Substitutions in a nanobody designed against a Microbacterium DUF4143 protein

The target was a DUF4143 domain-containing protein from Microbacterium.

Target sequence, possibly a single domain: MTVANLRVVGFVVSELLKQQARSEHEYDLFHFRDRDGIEVDIVVELRDGSVLAFEVKAGSTVKSEHFRGLRFLRDRLGDRFLGGYVLNTASRGVAFGDRLGALPISALSEL

Starting nanobody, numbered sequentially along the chain: QVQLVESGGGLVQAGGSLRLSCAASGYTFNISAMGWYRQAPGKERELVAGIFLSSGGTYYADSVKGRFTISRDNAKNTVYLQMNSLKPEDTAVYYCAARDLLDRPPKYWGQGTQVTVSS

The predicted pose of the binder on its target:
Amino acid sequence: MTVANLRVVGFVVSELLKQQARSEHEYDLFHFRDRDGIEVDIVVELRDGSVLAFEVKAGSTVKSEHFRGLRFLRDRLGDRFLGGYVLNTASRGVAFGDRLGALPISALSEL
Amino acid sequence: QVQLVESGGGLVQAGGSLRLSCAASGYTFNISAMGWYRQAPGKERELVAGIFLSSGGTYYADSVKGRFTISRDNAKNTVYLQMNSLKPEDTAVYYCAARDLLDRPPKYWGQGTQVTVSS
């Protein structure tokens, strides 16, 4: 992960924590990494066990490889998986298969 | 594999208090949340309270807010449910549950402990 990507991940996490402080702990946040090196930048677990997942990228180009970890969680979690999103600098969202997509980083402020 | 053992149930008069405990043992590495559910006769099992093990954040069913408090002992993989101002409608079997981050619905349940609140 580049320095630019780390700063963007930090901003995204800060926004989710700010929203969490306004809610009654309706969700938890963590970084996921398994023993095989599958990694997801941000995993959000809701009180009912539902999961949202995010990868953060500094660029605007969407690539299939960006969804590797998101697809892993989608396939592993089944119905618990609500959606997985690559957050990037593009101006609009793009669907990328079942319950996967790319979104502007600004979309988090509208959650 | 994870085992959950509840304790602390019993008979109590309305207005009284009980404290439930749930000890988790076995491979608990991936457990992301623990909590309490209850099931009264003829009713569906319902969430009572839960705690996220990463942040320590807690959440409650509306029917118990202000009366019940969930807490944990991080060192011992044990969660507690302090139940105050008990009402007859709190009568139920109380189940401890744990949720693995990587599994489908909550996978681990305790055997249950009976809580009976007499009027």
């Amino acid at each position: 992960m580049t320095v630019a990507n780390l700063r963007v991940v930090g901003f995204v996490v800060s926004e989710l924590l700010k929203q969490q402080a306004r809610s009654e702990h309706e969700y938890d946040l963590f970084h996921f990494r398994d023993r095989d090196g599958i990694e997801v930048d941000i995993v959000v677990e809701l009180r009912d066990g539902s999961v949202l997942a995010f990868e953060v990228k500094a660029g605007s180009t969407v690539k299939s490889e960006h969804f590797r970890g998101l697809r892993f969680l989608r396939d592993r979690l089944g119905d618990r998986f609500l959606g997985g999103y690559v957050l990037n600098t593009a101006s609009r969202g793009v669907a990328f298969g079942d319950r996967l997509g790319a979104l502007p980083i600004s979309a988090l402020s509208e959650l | 594999q994870v085992q959950l053992v509840e304790s602390g149930g019993g008979l109590v008069q309305a207005g009284g208090s009980l404290r439930l405990s749930c000890a988790a043992s076995g491979y608990t590495f991936n457990i992301s949340a623990m909590g309490w559910y209850r099931q009264a006769p003829g009713k569906e099992r319902e969430l009572v309270a839960g705690i996220f093990l990463s942040s320590g954040g807690t959440y409650y069913a509306d029917s118990v807010k202000g009366r019940f408090t969930i807490s944990r002992d991080n060192a011992k993989n044990t969660v507690y449910l302090q139940m105050n101002s008990l009402k007859p409608e709190d009568t139920a079997v109380y189940y401890c549950a744990a949720r693995d981050l990587l599994d489908r619905p909550p996978k681990y349940w305790g055997q249950g402990t009976q809580v009976t609140v007499s009027s």

All structures and binding effects described here were computed, and none was measured.

In round 1, Arg99Pro in CDR3 greatly reduced predicted binding relative to the starting nanobody, which remained the reference. Binder Arg99 had formed a salt bridge with target Glu45 and a hydrogen bond to the backbone of target Arg47. With proline, the complex could not be modelled reliably. Proline lacks both the charge and the hydrogen-bond donors of arginine, and its ring may also have distorted the loop.

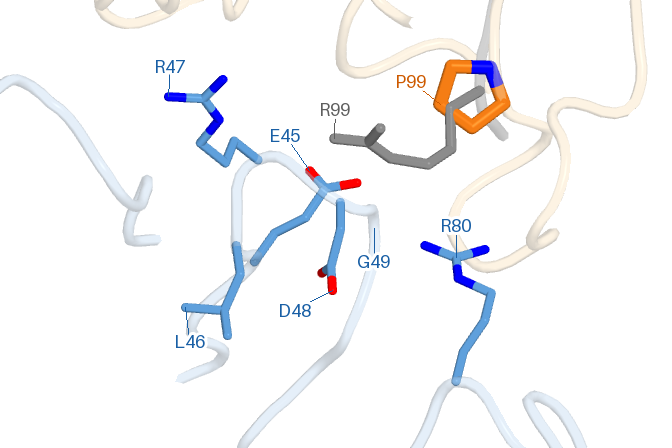
Arg99Pro laid onto the reference pose, with the old side chain in gray, the new one in orange, and target residues including Glu45, Arg47 and Arg80 in blue. Each close-up shows one of several predicted models, with close polar atoms joined by dashes; the text goes by what most predictions agree on, which may be fewer bonds.

Round 2 tested Phe52Arg in CDR2, and predicted binding was essentially unchanged. The phenylalanine had rested against target residues Glu26 to Asp28 and Glu45 to Arg47. The arginine lay against target Asp28, but also near the like charge of Arg47. As the pose shifted, binder Tyr27 reached target Arg33 and Asp34, while binder Ser32, Tyr59 and Arg99 lost contacts. These gains and losses may have cancelled, and the substitution was not kept.

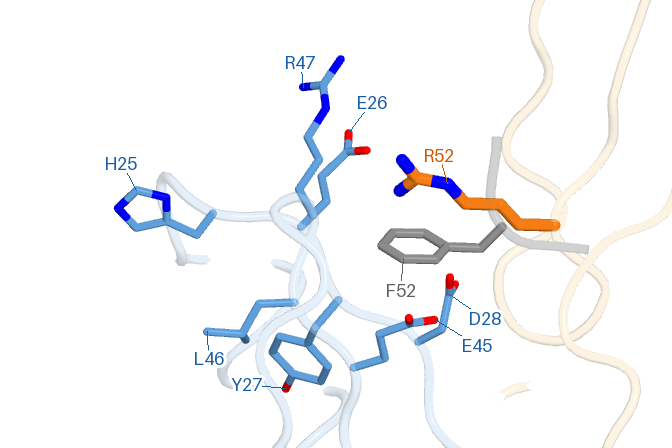
Phe52Arg beside target Tyr27, Asp28, Glu45 and Arg47.

Gly57Val, the CDR2 substitution of round 3, ranked lower than the reference and was dropped. The glycine had only grazed target His25, and no dependable pose emerged with valine. So slight a contact did not explain the decline.

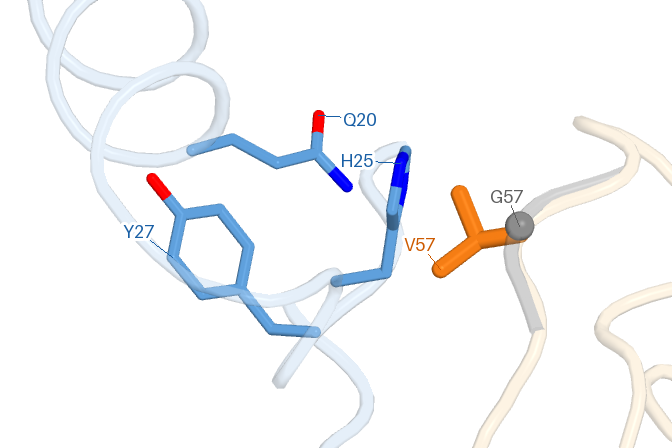
Gly57Val laid onto the reference pose, near target Gln20, His25 and Tyr27.

Round 4 paired Phe52Trp with Asp103Lys, and predicted affinity decreased. In the reference, binder Phe52 lay against the target surface around Asp28 and Arg47, and binder Asp103 made a backbone hydrogen bond to target Arg80. The variant's placement was uncertain. Tryptophan may have been too bulky, or lysine may have been repelled by target Arg80, but the effects could not be separated. Neither was retained.

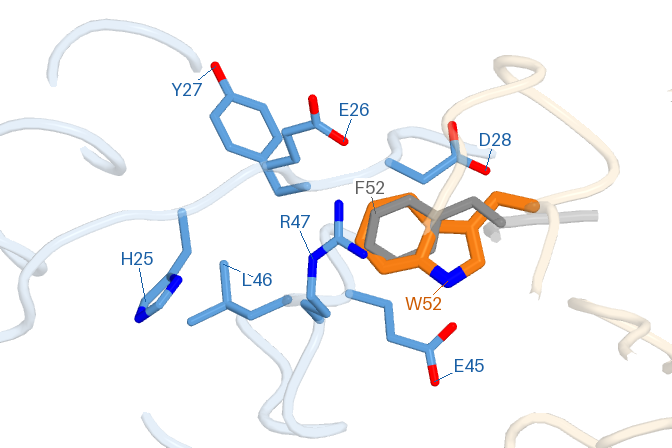
Phe52Trp with target Glu26, Tyr27, Asp28 and Arg47.

In round 5, Leu102Asp in CDR3 was predicted to weaken binding severely and was discarded. The leucine had packed against target Phe32, whereas the aspartate variant had no well-defined binding mode. A carboxylate is costly to remove from water, so it was probably a poor partner for this aromatic surface.

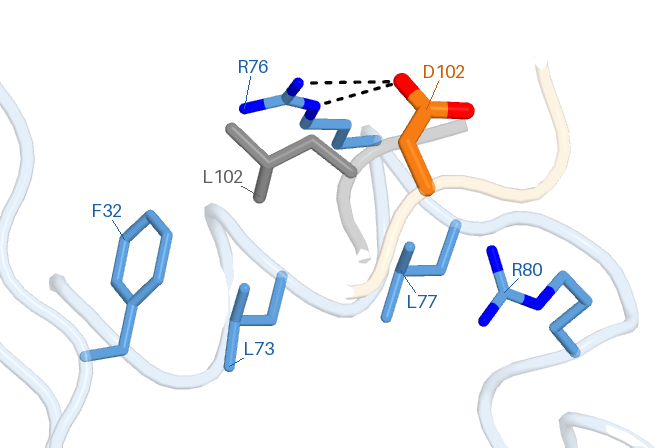
Leu102Asp near target Phe32, Leu73, Arg76 and Leu77.

Thr58Ile and Leu102Phe, combined in round 6, left predicted binding about the same, and the reference stood. Binder position 58 stayed at the fringe of the interface. Binder Phe102 extended the leucine's contact with target Phe32 to the helical residues Phe72, Leu73, Arg76 and Leu77. However, the pose moved, binder Ser32 lost its hydrogen bond to target Glu45, and binder Phe52 lost part of its packing. These losses may have offset the wider hydrophobic contact.

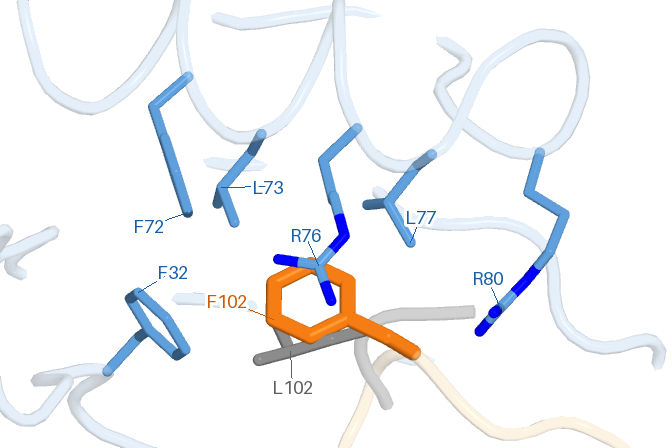
Leu102Phe among target Phe32, Phe72, Leu73, Arg76 and Leu77.

Round 7 introduced Phe29Tyr and Ser32Arg in CDR1 together with Phe52Arg. Predicted binding improved, and this variant became the reference. Binder Phe29 had made no consistent contact, but Tyr29, with its added hydroxyl, hydrogen-bonded to target His31 and packed against Arg33. Binder position 32 exchanged a hydrogen bond to target Glu45 for packing against Phe30, and position 52 retained only its contact with target Asp28. The nanobody shifted, losing contacts with target Arg47 and Gly49 while its Tyr27 and Asn30 engaged the target stretch from Phe32 to Arg35. Since Phe52Arg alone had been neutral, the gain probably required at least one CDR1 substitution.

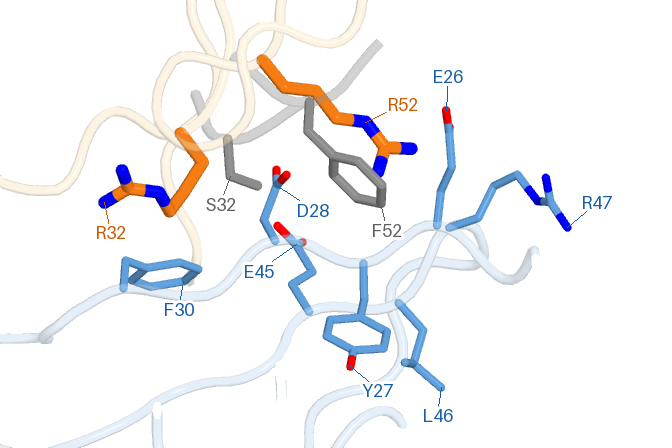
Phe52Arg and Ser32Arg with target Asp28, Phe30, Glu45 and Arg47.

With Arg32Leu and Arg104Tyr in round 8, the design ranked lower and was set aside. Leucine still packed against target Phe30, and tyrosine kept the contact with target Arg80 while removing a close pairing of positive charges. Although binder Leu102 gained a backbone hydrogen bond to target Arg76, binder Tyr27, Asn30 and Ala54's predecessor Ser54 lost contacts. The cost may therefore have arisen away from the substituted side chains.

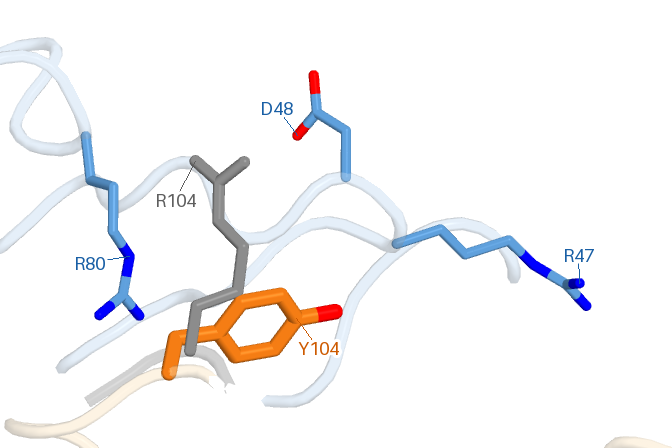
Arg104Tyr near target Arg47, Asp48 and Arg80.

Round 9 combined Arg32Ser, Arg52Tyr and Leu102Tyr, which sharply decreased predicted affinity and were not kept. In the reference, the two arginines had contacted target Phe30 and Asp28, respectively, and the leucine had contacted target Phe32 and Arg76. With all three CDRs altered and no trustworthy pose, the loss could not be assigned to one substitution.

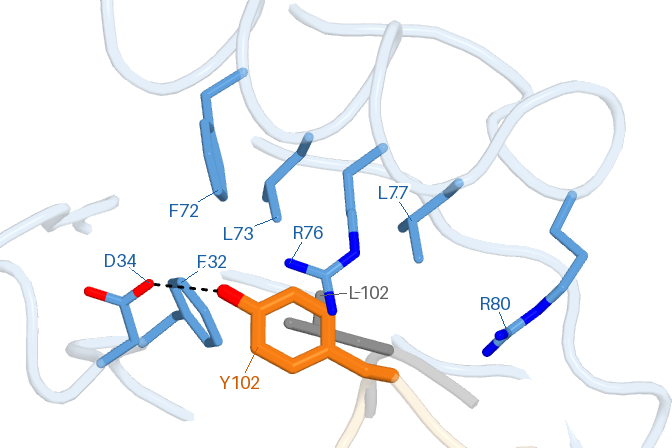
Leu102Tyr beside target Phe32, Phe72, Leu73 and Arg76.

In round 10, Ser54Ala and Leu101Phe were predicted to strengthen binding, and both entered the reference. Binder Leu101 had touched target Phe30, Phe32 and Glu45. Phenylalanine kept these contacts and the backbone hydrogen bond to target Arg80, and also reached target Val43, Val51, Leu73 and Leu77. Binder Leu102 gained a backbone hydrogen bond to target Arg76. Binder Ala54 stayed against target Asp28 but lacked the serine's hydrogen bond to the target Leu29 backbone, and binder Arg52 lost its packing with Asp28. Fuller occupation of a hydrophobic pocket between the target's strands and helix was a plausible cause of the gain, although neither substitution was tested alone.

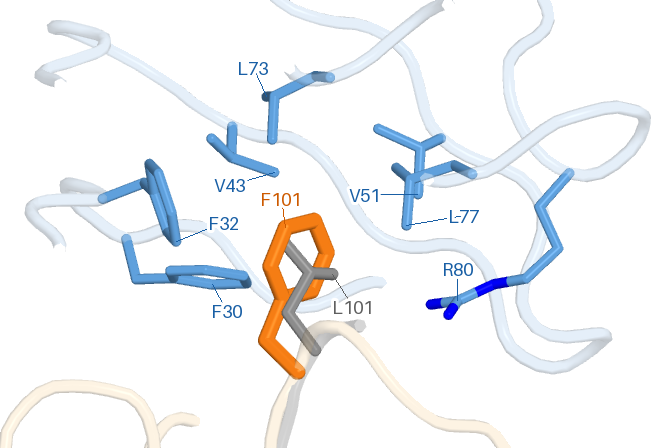
Leu101Phe among target Phe30, Phe32, Val43, Val51, Leu73 and Leu77.

Tyr27Arg, Phe101Gln and Asp103Gln followed in round 11, ranked far lower and were rejected. Binder Tyr27 had lain along target Arg33 to Arg35, binder Phe101 had occupied the pocket, and binder Asp103 had formed a salt bridge with target Arg76. The variant could not be placed with confidence. A positive charge beside target arginines, a polar amide in the pocket and the lost charge pair could each have contributed.

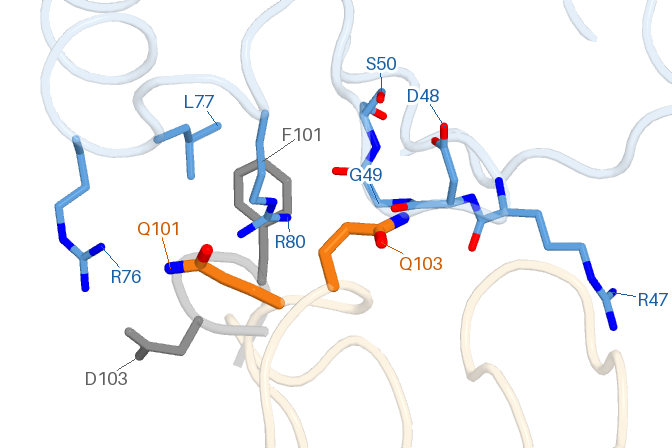
Phe101Gln and Asp103Gln laid onto the reference pose, with target Arg47, Arg76, Leu77 and Arg80.

Round 12 tested Pro105Gly in CDR3. Predicted affinity increased, and the variant became the reference. Neither residue made lasting contact with the target, but binder Arg104 gained a salt bridge with target Asp79, and binder Ser55 gained a backbone hydrogen bond to target Asp28. The effect was presumably indirect, with the more flexible glycine allowing its neighbour to turn toward an acidic partner.

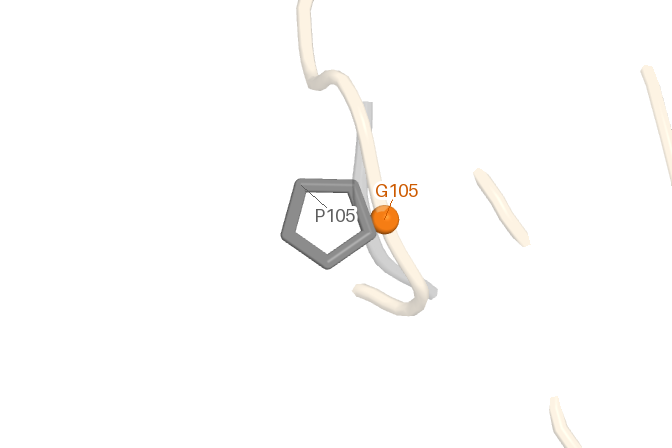
Pro105Gly, with no target residue close enough to be drawn.

In round 13, Leu102Val with Asp103Gly greatly reduced predicted binding, leaving the reference as it was. Valine preserved the backbone hydrogen bond to target Arg80, but lost the one to Arg76 and the leucine's packing against target Phe32, Phe72 and Arg76. Glycine made a backbone hydrogen bond to target Arg80 in place of the aspartate's salt bridge with Arg76. Backbone bonding apparently could not compensate for the lost side-chain contacts.

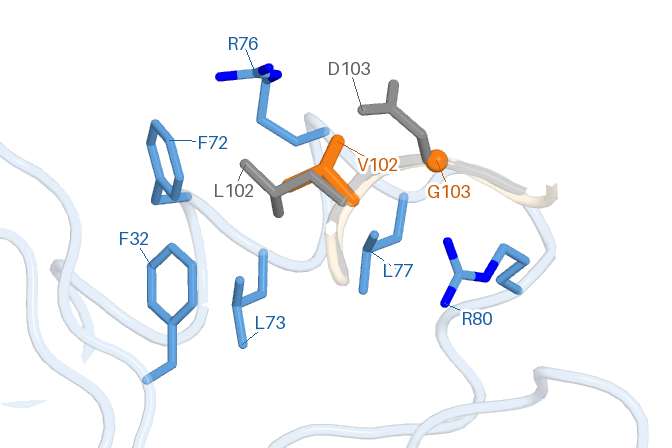
Leu102Val and Asp103Gly with target Phe32, Phe72, Arg76 and Arg80.

Round 14 brought together Ala33Thr, Met34Ile and Gly57Val, and the design ranked higher, replacing the reference. None of these binder positions contacted the target consistently, before or after. Elsewhere, binder Arg52 gained packing against target Arg47, and binder Ser55 lost its backbone hydrogen bond to target Asp28. The contacts offered no clear explanation. Gly57Val alone had ranked lower in round 3, so either its effect depended on the surrounding sequence or its companions outweighed it.

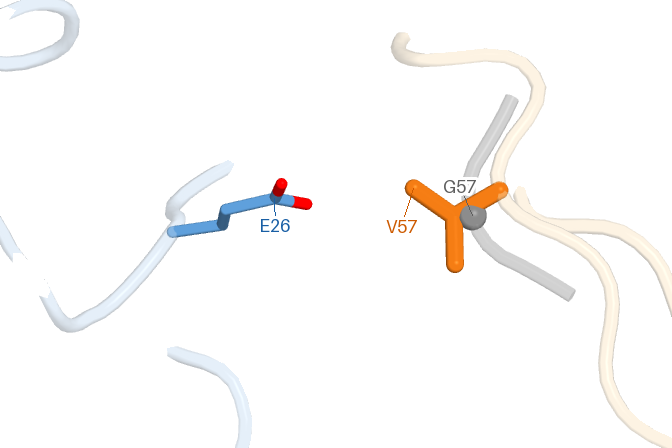
Gly57Val near target Glu26.

The substitutions of round 15, Tyr27Ser, Arg52Glu and Ser55Tyr, were expected to hurt binding substantially and were not adopted. Serine lost the tyrosine's contacts with target Arg33, Asp34 and Arg35. Target Asp28 lost both its salt bridge from binder Arg52 and its hydrogen bond from binder Ser55, and may have repelled the new glutamate. Binder Tyr29 also lost its hydrogen bond to target His31. New salt bridges from binder Arg32 to target Asp28 and Glu45 were evidently insufficient compensation.

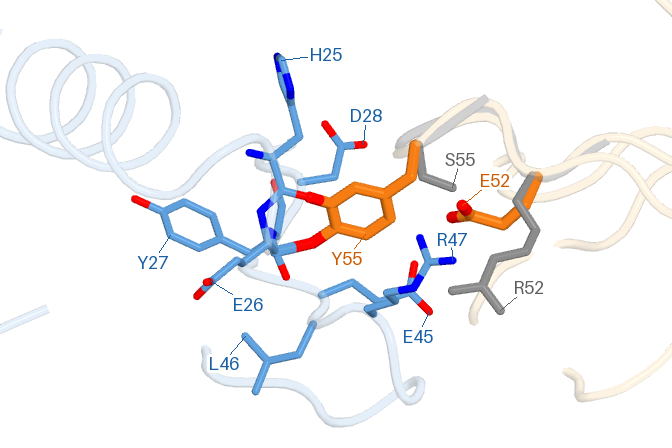
Ser55Tyr and Arg52Glu near target Tyr27, Asp28 and Arg47, with the reference binder laid onto the new pose.

For Arg32Gly, Arg99His and Asp103Asn in round 16, predicted affinity decreased steeply, and the reference was retained. Binder Arg32 had packed against target Phe30 and binder Arg99 had paired with target Glu45, while binder Asp103 only brushed target Arg80. No reliable complex was obtained. Histidine, being shorter than arginine and mostly neutral, was unlikely to sustain the salt bridge, in keeping with round 1, though the other substitutions may have mattered too.

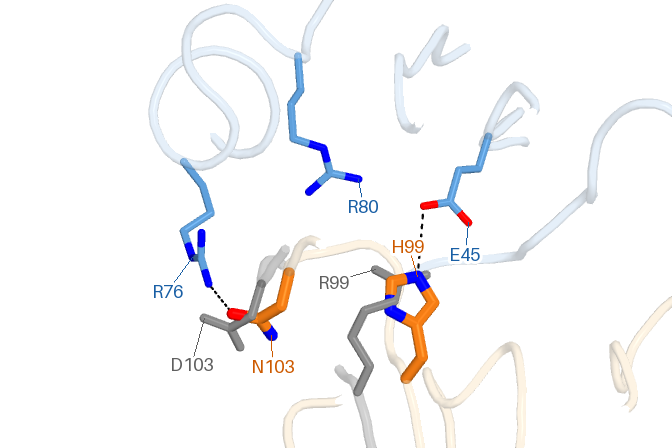
Arg99His and Asp103Asn with target Glu45, Arg76 and Arg80.

Round 17 tested Phe101Tyr and Leu102Lys, which were predicted to weaken binding greatly and were dropped. The original pair had covered the target pocket and the adjacent Phe72 and Arg76, whereas the variant's pose was unresolved. Tyrosine may have forced a hydroxyl into nonpolar surroundings, and lysine would have brought a positive charge near target Arg76 and Arg80.

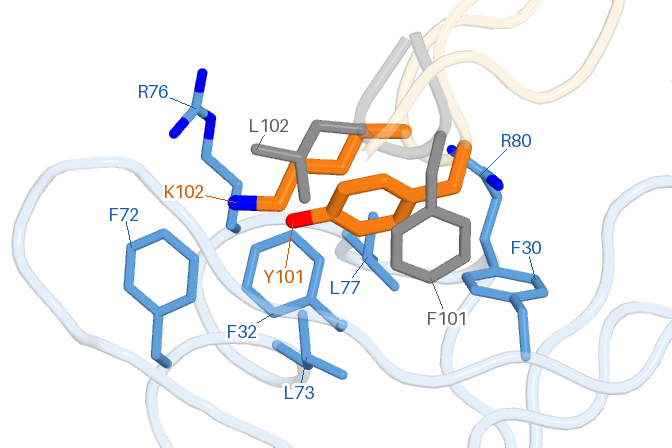
Phe101Tyr and Leu102Lys laid onto the reference pose, among target Phe30, Phe32, Phe72, Arg76 and Arg80.

In round 18, the variant carrying Tyr29Gly, Ser55Asn and Asp103Ile ranked far lower and was not kept. Glycine lost the tyrosine's contacts with target His31 and Arg33, and the nearby binder residues Tyr27 and Asn30 lost contacts too. Asparagine did not reproduce the serine's hydrogen bond to target Asp28, and binder position 103 remained peripheral. The pattern suggested that Tyr29 helped to hold CDR1 against the target, although its contribution was not isolated.

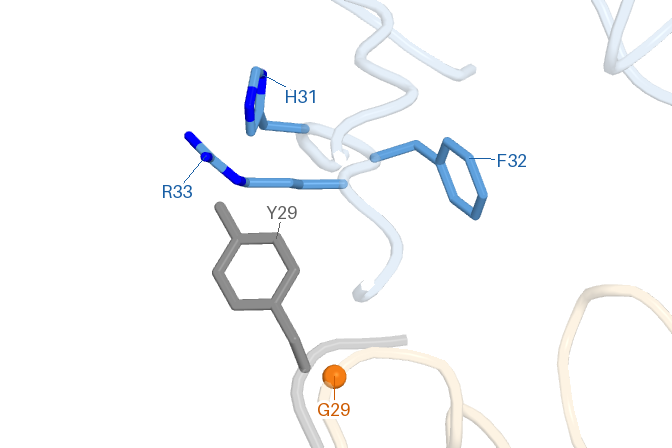
Tyr29Gly beside target His31, Phe32 and Arg33.

The best design was the reference established in round 14, which ranked far higher than the starting nanobody and had a confidently predicted interface. It carried Phe29Tyr, Ser32Arg, Ala33Thr, Met34Ile, Phe52Arg, Ser54Ala, Gly57Val, Leu101Phe and Pro105Gly.

Final sequence: QVQLVESGGGLVQAGGSLRLSCAASGYTYNIRTIGWYRQAPGKERELVAGIRLASGVTYYADSVKGRFTISRDNAKNTVYLQMNSLKPEDTAVYYCAARDFLDRGPKYWGQGTQVTVSS

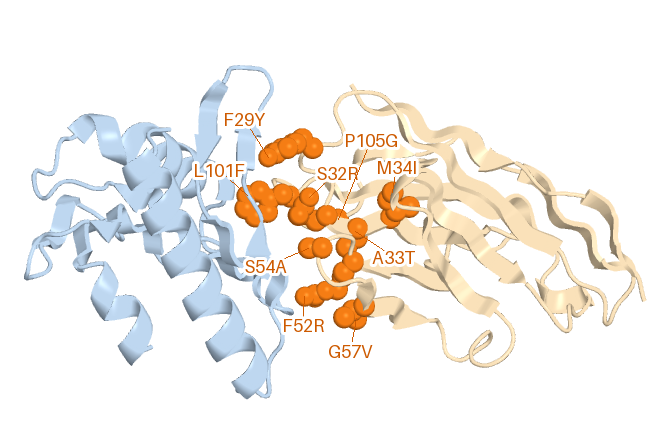
The final complex, with the target in pale blue, the binder in pale orange and side chains that differ from the start as orange spheres.

Overall, the predictions favored a binder with hydrophobic CDR3 residues flanked by charge pairs. Phenylalanine at binder position 101 filled the pocket lined by target Phe30, Phe32, Val43, Val51, Leu73 and Leu77. Position 102 suited a sizeable nonpolar residue such as leucine, with phenylalanine tolerated in an early design. Binder Arg99 and Arg104 paired with target Glu45 and Asp79, respectively, and glycine was preferred to proline at position 105. In CDR1, the favored designs placed tyrosines at positions 27 and 29 along target His31 to Arg35, and arginine at 32 against target Phe30. In CDR2, Arg52 and Ser55 offered a positive charge and a small hydrogen-bond donor to target Asp28.

The predictions most directly disfavored proline at binder position 99 and aspartate at 102. With less certainty, because the substitutions came in groups, they also argued against polar groups at 101, a short or positively charged residue at 102, an acidic residue at 52, larger residues at 55, and removal of either CDR1 tyrosine.